The target is a Phage-Barnase-EndoU-ColicinE5/D-RelE like nuclease 2 domain-containing protein from the TACK group, or possibly one domain of it: MPFVFETAAYDGKIIRLTETQWLHVVFFHPELEGEQKKMKEVLENPEIVVRGATEDTKICYKFYPSTPVASKYLAVVVKVLDREGFIVTSYFTEGVRRGEVLWRKTAS

The starting binder is a 114-residue nanobody: QVQLVESGGGLVQAGGSLRLSCAASGSLANVYGVGWYRQAPGKQRELVAAINRGGILKYADSVKGRFTLSRDNAKNTVYLQMNSLKPEDTAVYYCNVDDGEQYWGQGTQVTVSS

Modelled complex:
């Protein structure tokens, strides 16, 4: 399956977005069309990462002052395997999901 | 977290019909999308039908004109009406919901005999 992109995330894991998953993201979240670069940025340099609905999912968040919608956070939901992972969905949101914080960007 | 339970599968002769149901434990009114996927033995899971929040429908080319996705938000249920069934429609059918995360049911078997 071809990839739209792959990148080393903030924690060194290789995260991939397949063409099949990209089509799902755009169909369910049309405001993400054209936002692949932001999705990559969120994985590489998130502000906060929280655990998702299952132990093998996590949600990376980053704030963007300019987005195509009112919501300013981009969430990227990843299913994580041992050394790699795949994007499952992505969307703009108003806030970070409550739950276990797995990682937070250190302020300086 | 949404739990999904599929039902309505079974054995049917080619040319027959089945109606699959997917009951959700939570509201489907404001989800980003719902859909049906299938996986036949030795094959990858493939999209069959989906509807997004805007009401736009998408069907796989192989099922267009034969399958109809519908939903009843009052009952938190998604349906797949499958008409003119073919042996190549034999698969486990899975319900999928995107509400900011993705949820899958356990699947229901559809077997179409010639």
């Amino acid at each position: 399956m071809p990839f739209v992109f792959e990148t080393a995330a903030y924690d060194g894991k290789i995260i991939r977005l397949t063409e099949t998953q990209w089509l799902h993201v755009v169909f369910f979240h049309p405001e993400l069309e054209g936002e692949q670069k932001k999705m990559k940025e969120v994985l590489e340099n998130p502000e906060i990462v929280v655990r998702g609905a299952t132990e093998d999912t996590k949600i990376c968040y980053k704030f963007y002052p300019s987005t195509p919608v009112a919501s300013k956070y981009l969430a990227v939901v990843v299913k994580v395997l041992d050394r790699e992972g795949f994007i499952v969905t992505s969307y703009f949101t108003e806030g970070v999901r409550r739950g276990e914080v797995l990682w937070r960007k250190t302020a300086s | 977290q949404v739990q999904l339970v599929e039902s309505g599968g079974g054995l049917v002769q080619a040319g027959g019909s089945l109606r699959l149901s997917c009951a959700a434990s939570g509201s489907l009114a404001n989800v980003y999308g719902v859909g049906w996927y299938r996986q036949a033995p030795g094959k990858q899971r493939e999209l069959v039908a989906a509807i997004n929040r805007g009401g736009i429908l998408k069907y796989a080319d192989s099922v267009k004109g034969r399958f109809t996705l519908s939903r009843d938000n009052a009952k938190n249920t998604v349906y797949l009406q499958m008409n003119s069934l073919k042996p190549e429609d034999t698969a486990v059918y899975y319900c999928n919901v995107d509400d900011g995360e993705q949820y899958w049911g356990q699947g229901t078997q559809v077997t179409v005999s010639s």

Let's look at the site, numbering each chain sequentially rather than by an antibody scheme. The target offers a helix bearing H24, F27 and F28, followed by H29. The nanobody meets F27 with A50, N52, I56 and K58 of CDR2, while its framework Y37 hydrogen-bonds to H24. CDR3 reaches across to the target's strand residues V88, T89 and Y91, and on to A53 and R97 in its loops.

All structures and binding outcomes here are computational estimates, and none has been measured. Each round mutates the best design so far, the reference, and is compared with it.

Round one is D98I/E101G, and it underperforms badly in silico. In CDR3, D98 hydrogen-bonds to target H29 and T89, while E101 forms a salt bridge with target R97 and bonds to the backbone of A53. Neither isoleucine nor glycine can supply those side-chain bonds, which may be why the variant cannot be placed reliably.

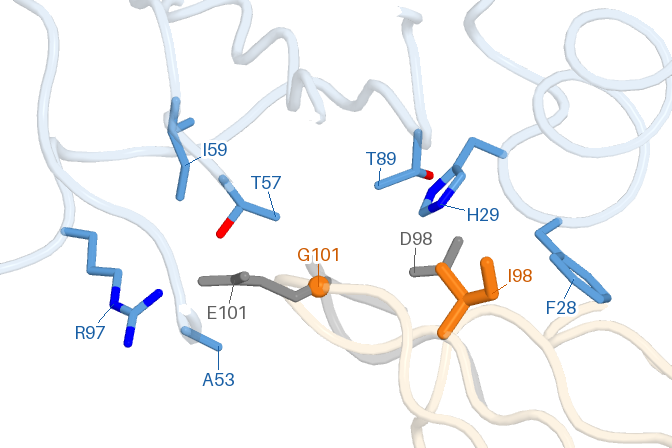
D98I/E101G laid onto the earlier pose, with old side chains in gray, new ones in orange, and target residues including H29, T89 and R97 in blue. These views use one predicted model apiece and draw its polar contacts as dashes; the description keeps to bonds found in a majority of the models.

Next comes G33W/K58W, which is predicted to bind far worse. G33 in CDR1 only grazes target F28, and K58 lies against target F27. Two large indole rings may crowd this part of the helix, but with no trustworthy pose that remains a guess.

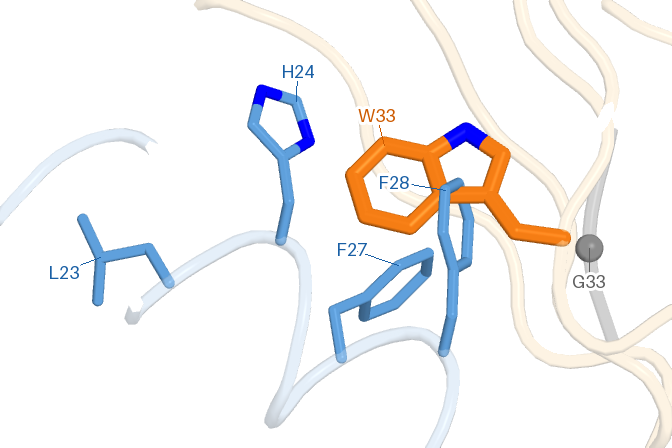
G33W laid onto the earlier pose, beside target L23, H24, F27 and F28.

In round three, G33S/N52V is strongly disfavored by the calculation. N52 hydrogen-bonds to the backbone of target F27 and rests against F27 and F28. Valine has no amide to make that bond, and serine adds bulk where glycine has none. Either could explain why the placement becomes uncertain.

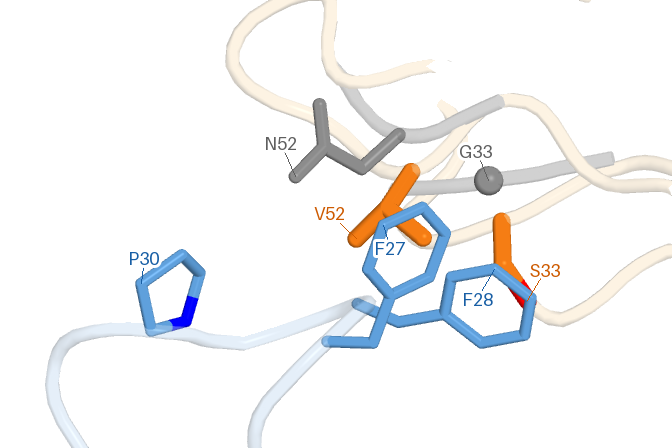
G33S/N52V laid onto the earlier pose, near target F27, F28 and P30.

With I56S, the modelled interface improves. Isoleucine at this CDR2 position leans on target F27, whereas the small, polar serine just brushes it. Reduced contact does not explain a gain, though it suggests that this hydrophobic side chain is dispensable. The reference now carries S56.

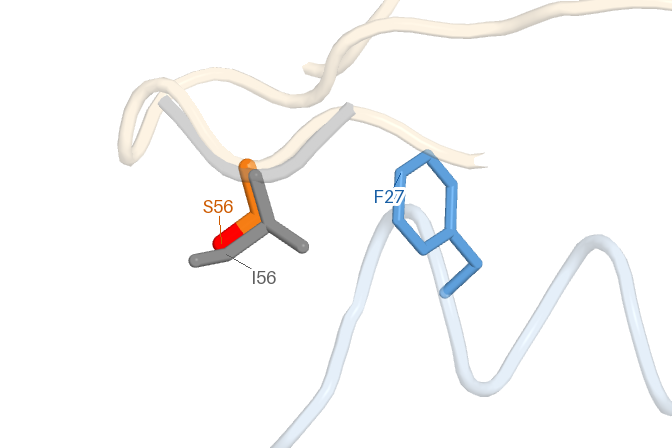
I56S beside target F27.

Round five, Y32L, is predicted to weaken binding sharply. The CDR1 tyrosine sits against target H29, and with leucine no dependable pose emerges. Since this is a lone mutation, we can infer that tyrosine offers something leucine lacks, perhaps a flat aromatic face for the histidine ring.

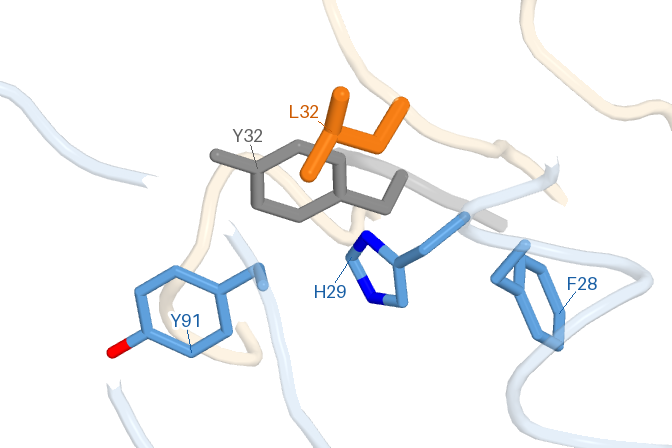
Y32L with target F28, H29 and Y91.

Then we have K58M/G100Y, which underperforms in silico. Methionine keeps the lysine's contact with target F27. In CDR3, Y100 preserves the glycine's backbone hydrogen bond to target Y91 and adds packing against that residue. Meanwhile, binder D98 loses its packing with target T89, so the added ring may come at a neighbour's expense.

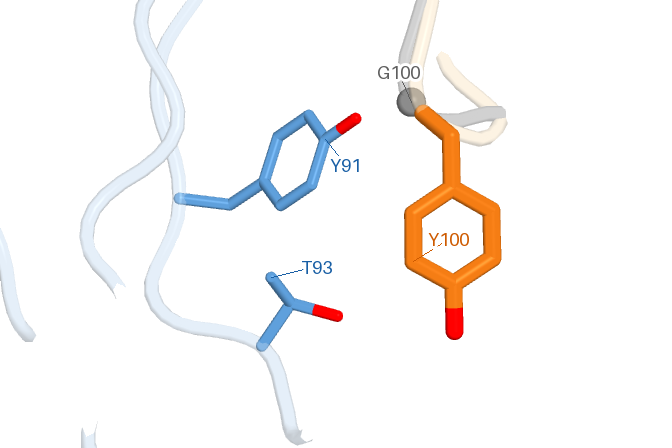
G100Y near target Y91 and T93.

For N52G/D98G in round seven, the modelled interface deteriorates severely. In this reference, D98 hydrogen-bonds to target H24 as well as H29 and T89, and N52 holds the backbone of target F27. Glycines remove both side chains and add flexibility, a plausible reason why no convincing complex forms.

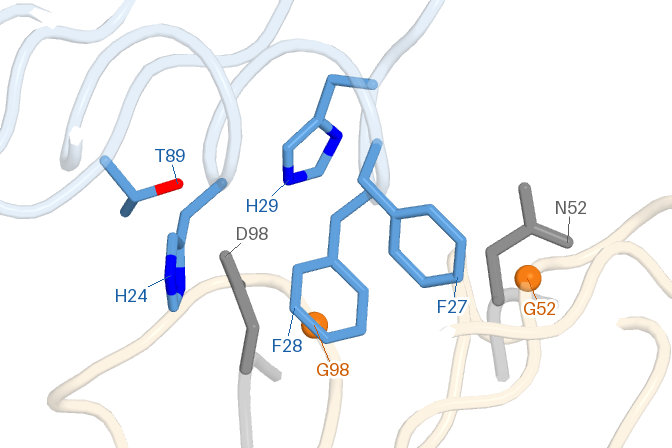
N52G/D98G with target H24, F27, F28, H29 and T89.

Round eight brings A29S/Q102E, and the calculation favors it. Position 29 in CDR1 makes no consistent target contact as either residue. Q102 in CDR3 hydrogen-bonds to target H24 and the backbone of V88, while glutamate only skims these and Q21. Elsewhere, binder Y32 gains contact with target Y91. That might help, but the contacts give no clear explanation and neither mutation can be credited alone. Both enter the reference.

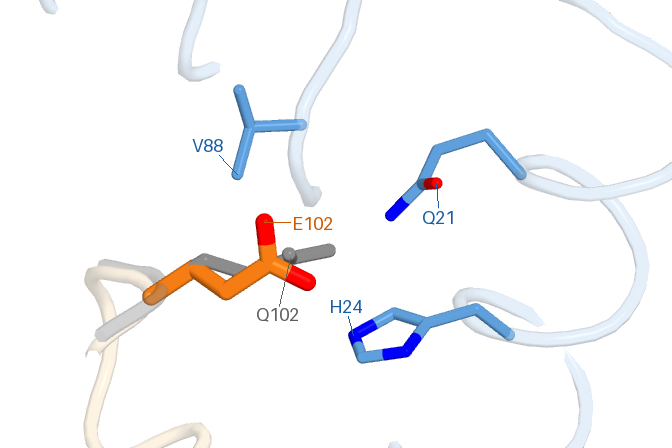
Q102E near target Q21, H24 and V88.

The pair S56I/D98E is predicted to bind worse. Isoleucine returns to lie against target F27, and the longer glutamate keeps the aspartate's bonds to target H24, H29 and T89. Binder E102 gains a bond to H24, but Y32 loses target Y91. Undoing the earlier serine mutation could account for the decline, so we cannot pin it on E98.

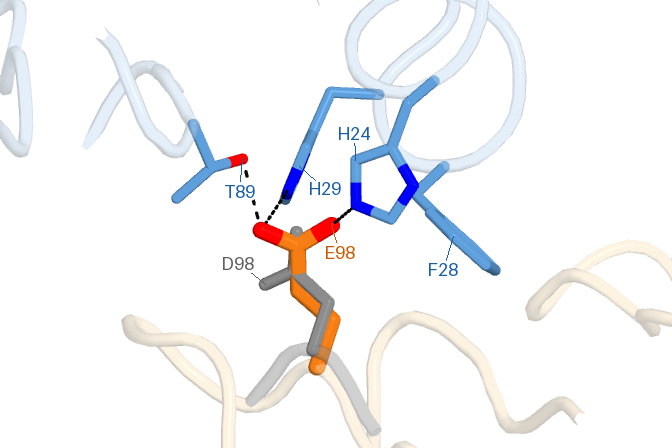
D98E with target H24, F28, H29 and T89.

In round ten, G33A/N96D underperforms by a wide margin. G33 and the CDR3 residue N96 both lightly touch target F28, and N96 also approaches H24. The variant has no reliable placement. An extra methyl might not fit, or a new negative charge near binder D98 might be costly.

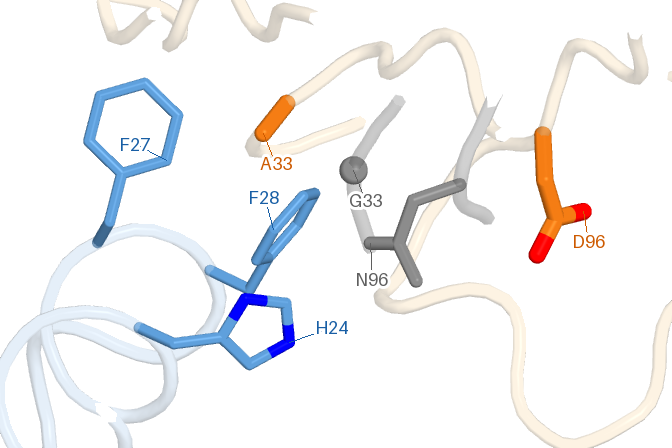
G33A/N96D near target H24, F27 and F28.

Now take I51D/D98Y, which is disfavored by the calculation. The nanobody adopts a different pose. Position 51 in CDR2, formerly at the fringe of target F27 and F28, now bonds through its backbone to H24. Y98 gives up the aspartate's partners for target Q21 and the backbone of I87. These new contacts apparently fail to make up for the original network.

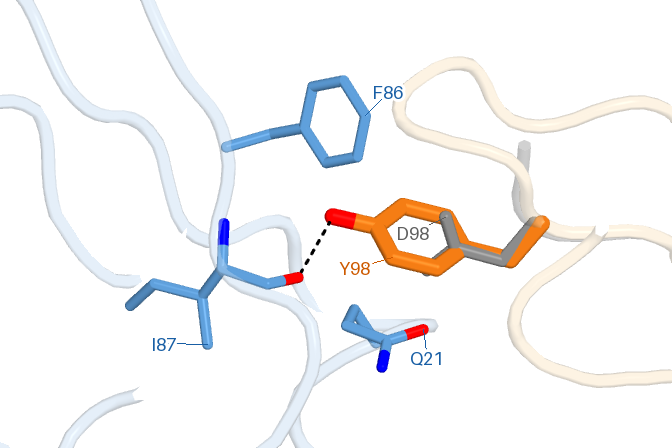
D98Y with target Q21, F86 and I87, the old binder laid onto the new pose.

Round twelve is D99V, predicted to weaken binding greatly. Neither residue keeps any regular contact with the target, yet the neighbouring D98 loses its hydrogen bond to target H24. The effect is presumably indirect: aspartate often supports turns, and a branched, hydrophobic valine may alter how CDR3 presents its other side chains.

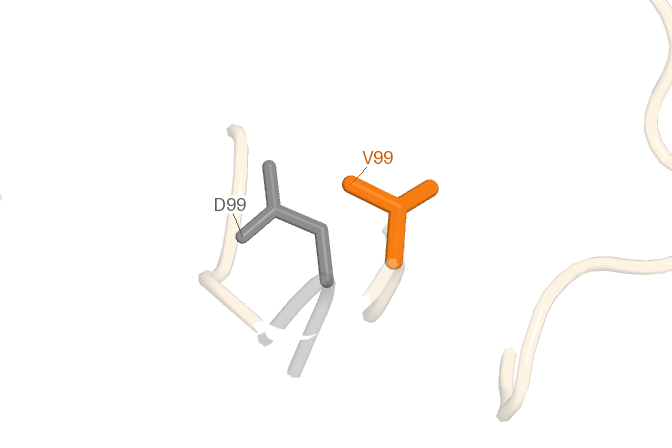
D99V, with no target residue close enough to be drawn.

With E102N, the modelled interface deteriorates markedly. Asparagine contacts target V88 and hydrogen-bonds to its backbone, where glutamate is only loosely engaged. At the same time, binder Y32 loses target Y91. The contacts do not account for so large a drop, but they do show that an added hydrogen bond need not improve a prediction.

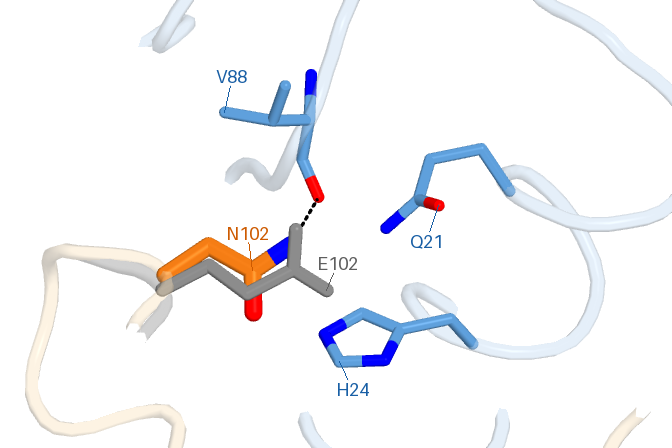
E102N near target Q21, H24 and V88.

Round fourteen, G33V/E102P, is predicted to bind much worse. The pose shifts, taking position 33 from the edge of target F28 onto H24, and bringing P102 against target T20. Valine may be too bulky for the original arrangement, and proline restricts the CDR3 backbone, so either could drive the move.

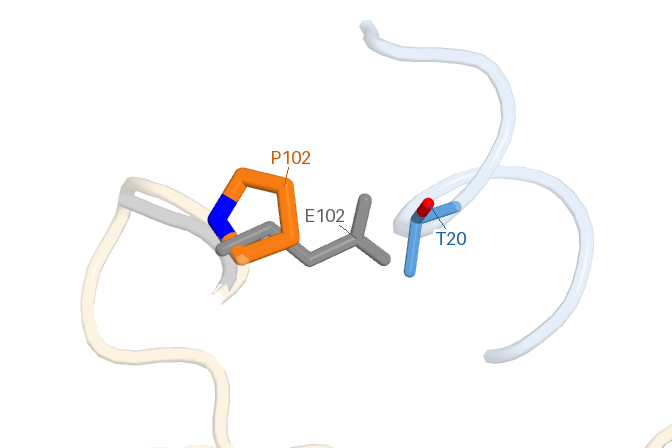
E102P beside target T20, the old binder laid onto the new pose.

Next is K58M/D98I, which the calculation heavily disfavors. No credible pose is found. We have seen methionine maintain the contact with target F27, so suspicion falls more on I98, which cannot hydrogen-bond to target H24, H29 or T89 through its side chain. The pairing prevents a firm assignment.

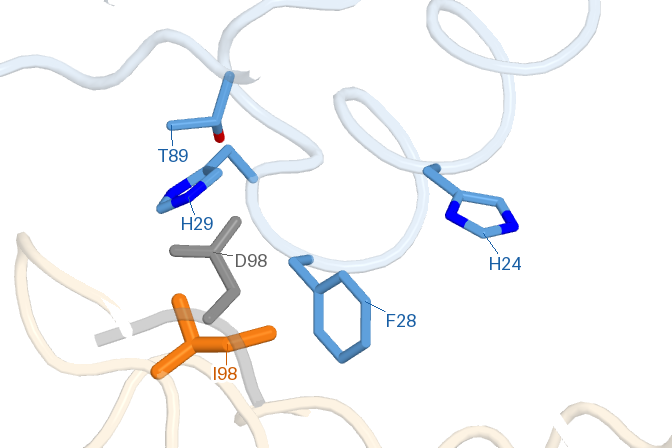
D98I with target H24, F28, H29 and T89.

In round sixteen, I51F/L57R underperforms in silico. Both CDR2 positions stay marginal before and after, with 51 near target F27 and F28, and 57 near F27. The larger side chains gain no real contact, and the interface offers no explanation for the loss.

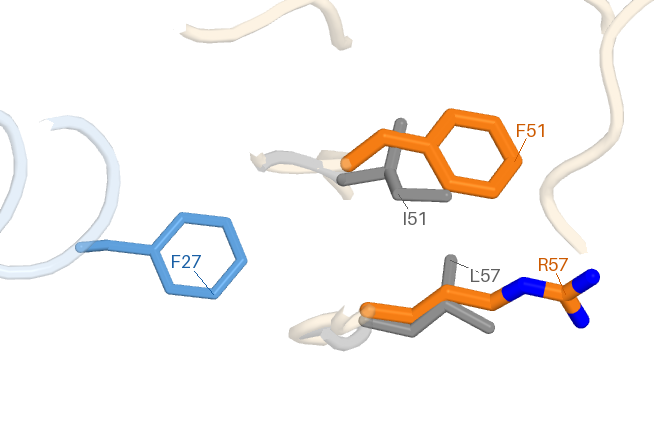
I51F/L57R near target F27.

We come to S56E, and it is predicted to weaken binding substantially. Serine sits at the rim of target F27, whereas glutamate ends up against F28 in a different pose. A long, charged side chain may be poorly accommodated beside these rings. Of the three residues seen here, the smallest fares best.

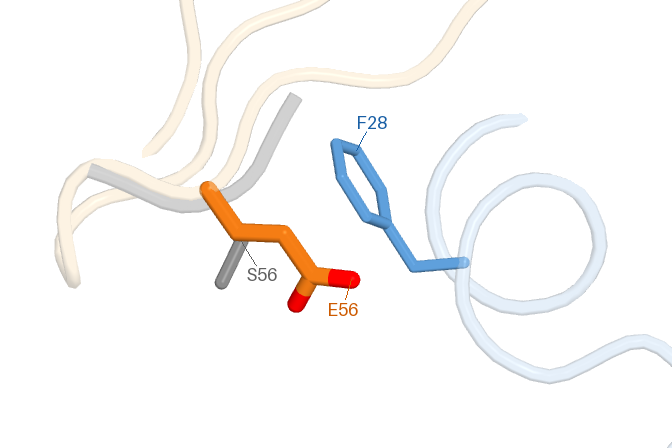
S56E beside target F28, the old binder laid onto the new pose.

Round eighteen, D98H/Y103I, is strongly disfavored by the calculation. H98 retains only the contact with target F28, and position 103 in CDR3 loses its faint touch on target A53. Binder Y37 also lets go of target H24, and G100 of Y91. Histidine, although polar, seems unable to stand in for a carboxylate, though I103 may contribute to the loss.

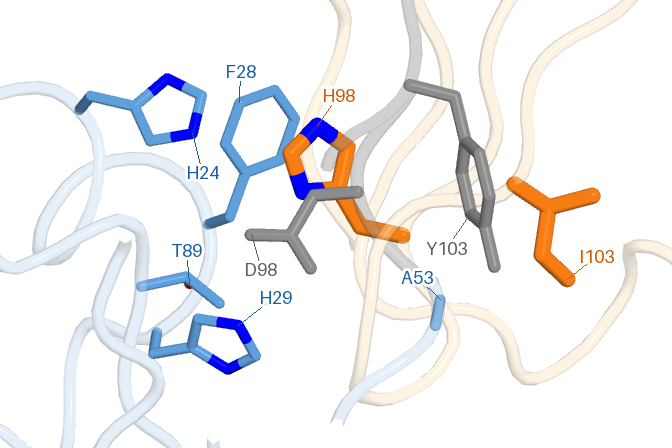
D98H/Y103I with target H24, F28, H29, A53 and T89.

Round nineteen is K58F/E102V, and it outperforms the reference in silico. F58 keeps the lysine's contact with target F27 and extends to L23, while V102 settles against target V88 and T89, more closely engaged than glutamate. Framework L47 also gains target L23, and D98 packs more closely with target H24, although Y32 loses Y91 and N52 loses F28. Nonpolar side chains plausibly suit both surfaces, but their contributions cannot be separated. Both mutations are kept.

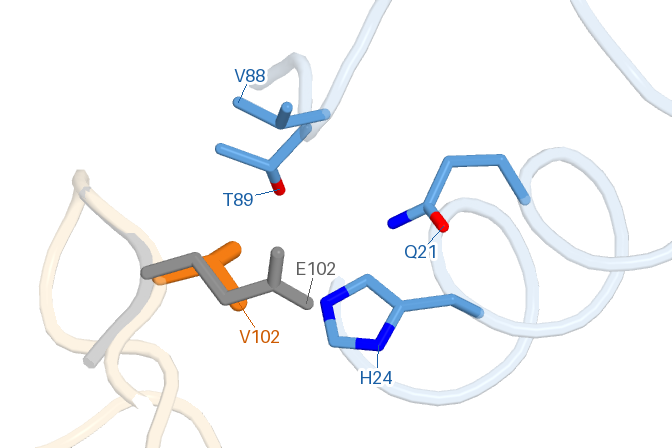
E102V with target Q21, H24, V88 and T89.

That gives us the best design overall, A29S/I56S/K58F/Q102V relative to the start. It is predicted to bind far better than the starting nanobody, and its modelled interface is confident: QVQLVESGGGLVQAGGSLRLSCAASGSLSNVYGVGWYRQAPGKQRELVAAINRGGSLFYADSVKGRFTLSRDNAKNTVYLQMNSLKPEDTAVYYCNVDDGEVYWGQGTQVTVSS

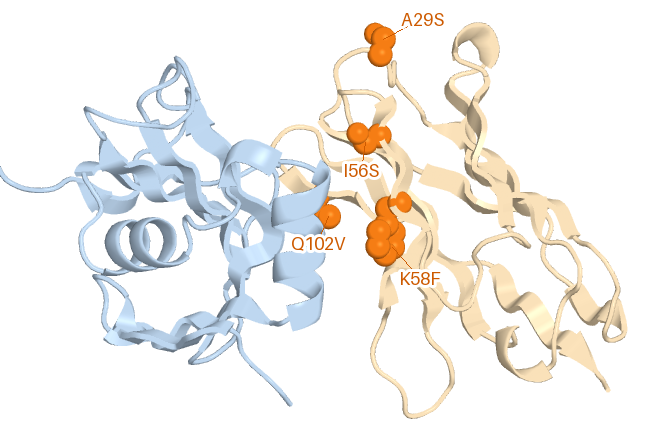
The whole final complex, with the target in pale blue, the binder in pale orange, and side chains that differ from the start as orange spheres.

So what does this target want? The predictions favor a polar anchor with nonpolar packing around it. The anchor is binder D98, whose carboxylate bonds to target H24, H29 and T89. Every variant replacing it fares worse, although each also carries another mutation. The best design supports it with hydrogen bonds from Y37 to target H24, from N52 to the backbone of target F27, and from the G100 backbone to target Y91, along with the salt bridge from E101 to target R97.

For packing, the calculation favors phenylalanine at binder position 58, against target L23 and F27, together with valine at 102, against target V88 and T89. It prefers tyrosine to leucine at 32, beside target H29, and a small serine at 56. Aspartate at 99 appears to matter without touching the target at all.

The lone mutations it most clearly disfavors are leucine at 32, glutamate at 56, valine at 99 and asparagine at 102. Enlarging G33 also looks risky, though that evidence comes only from pairs. Above all, the predictions argue against trading away the hydrogen bonds around D98 for new contacts elsewhere.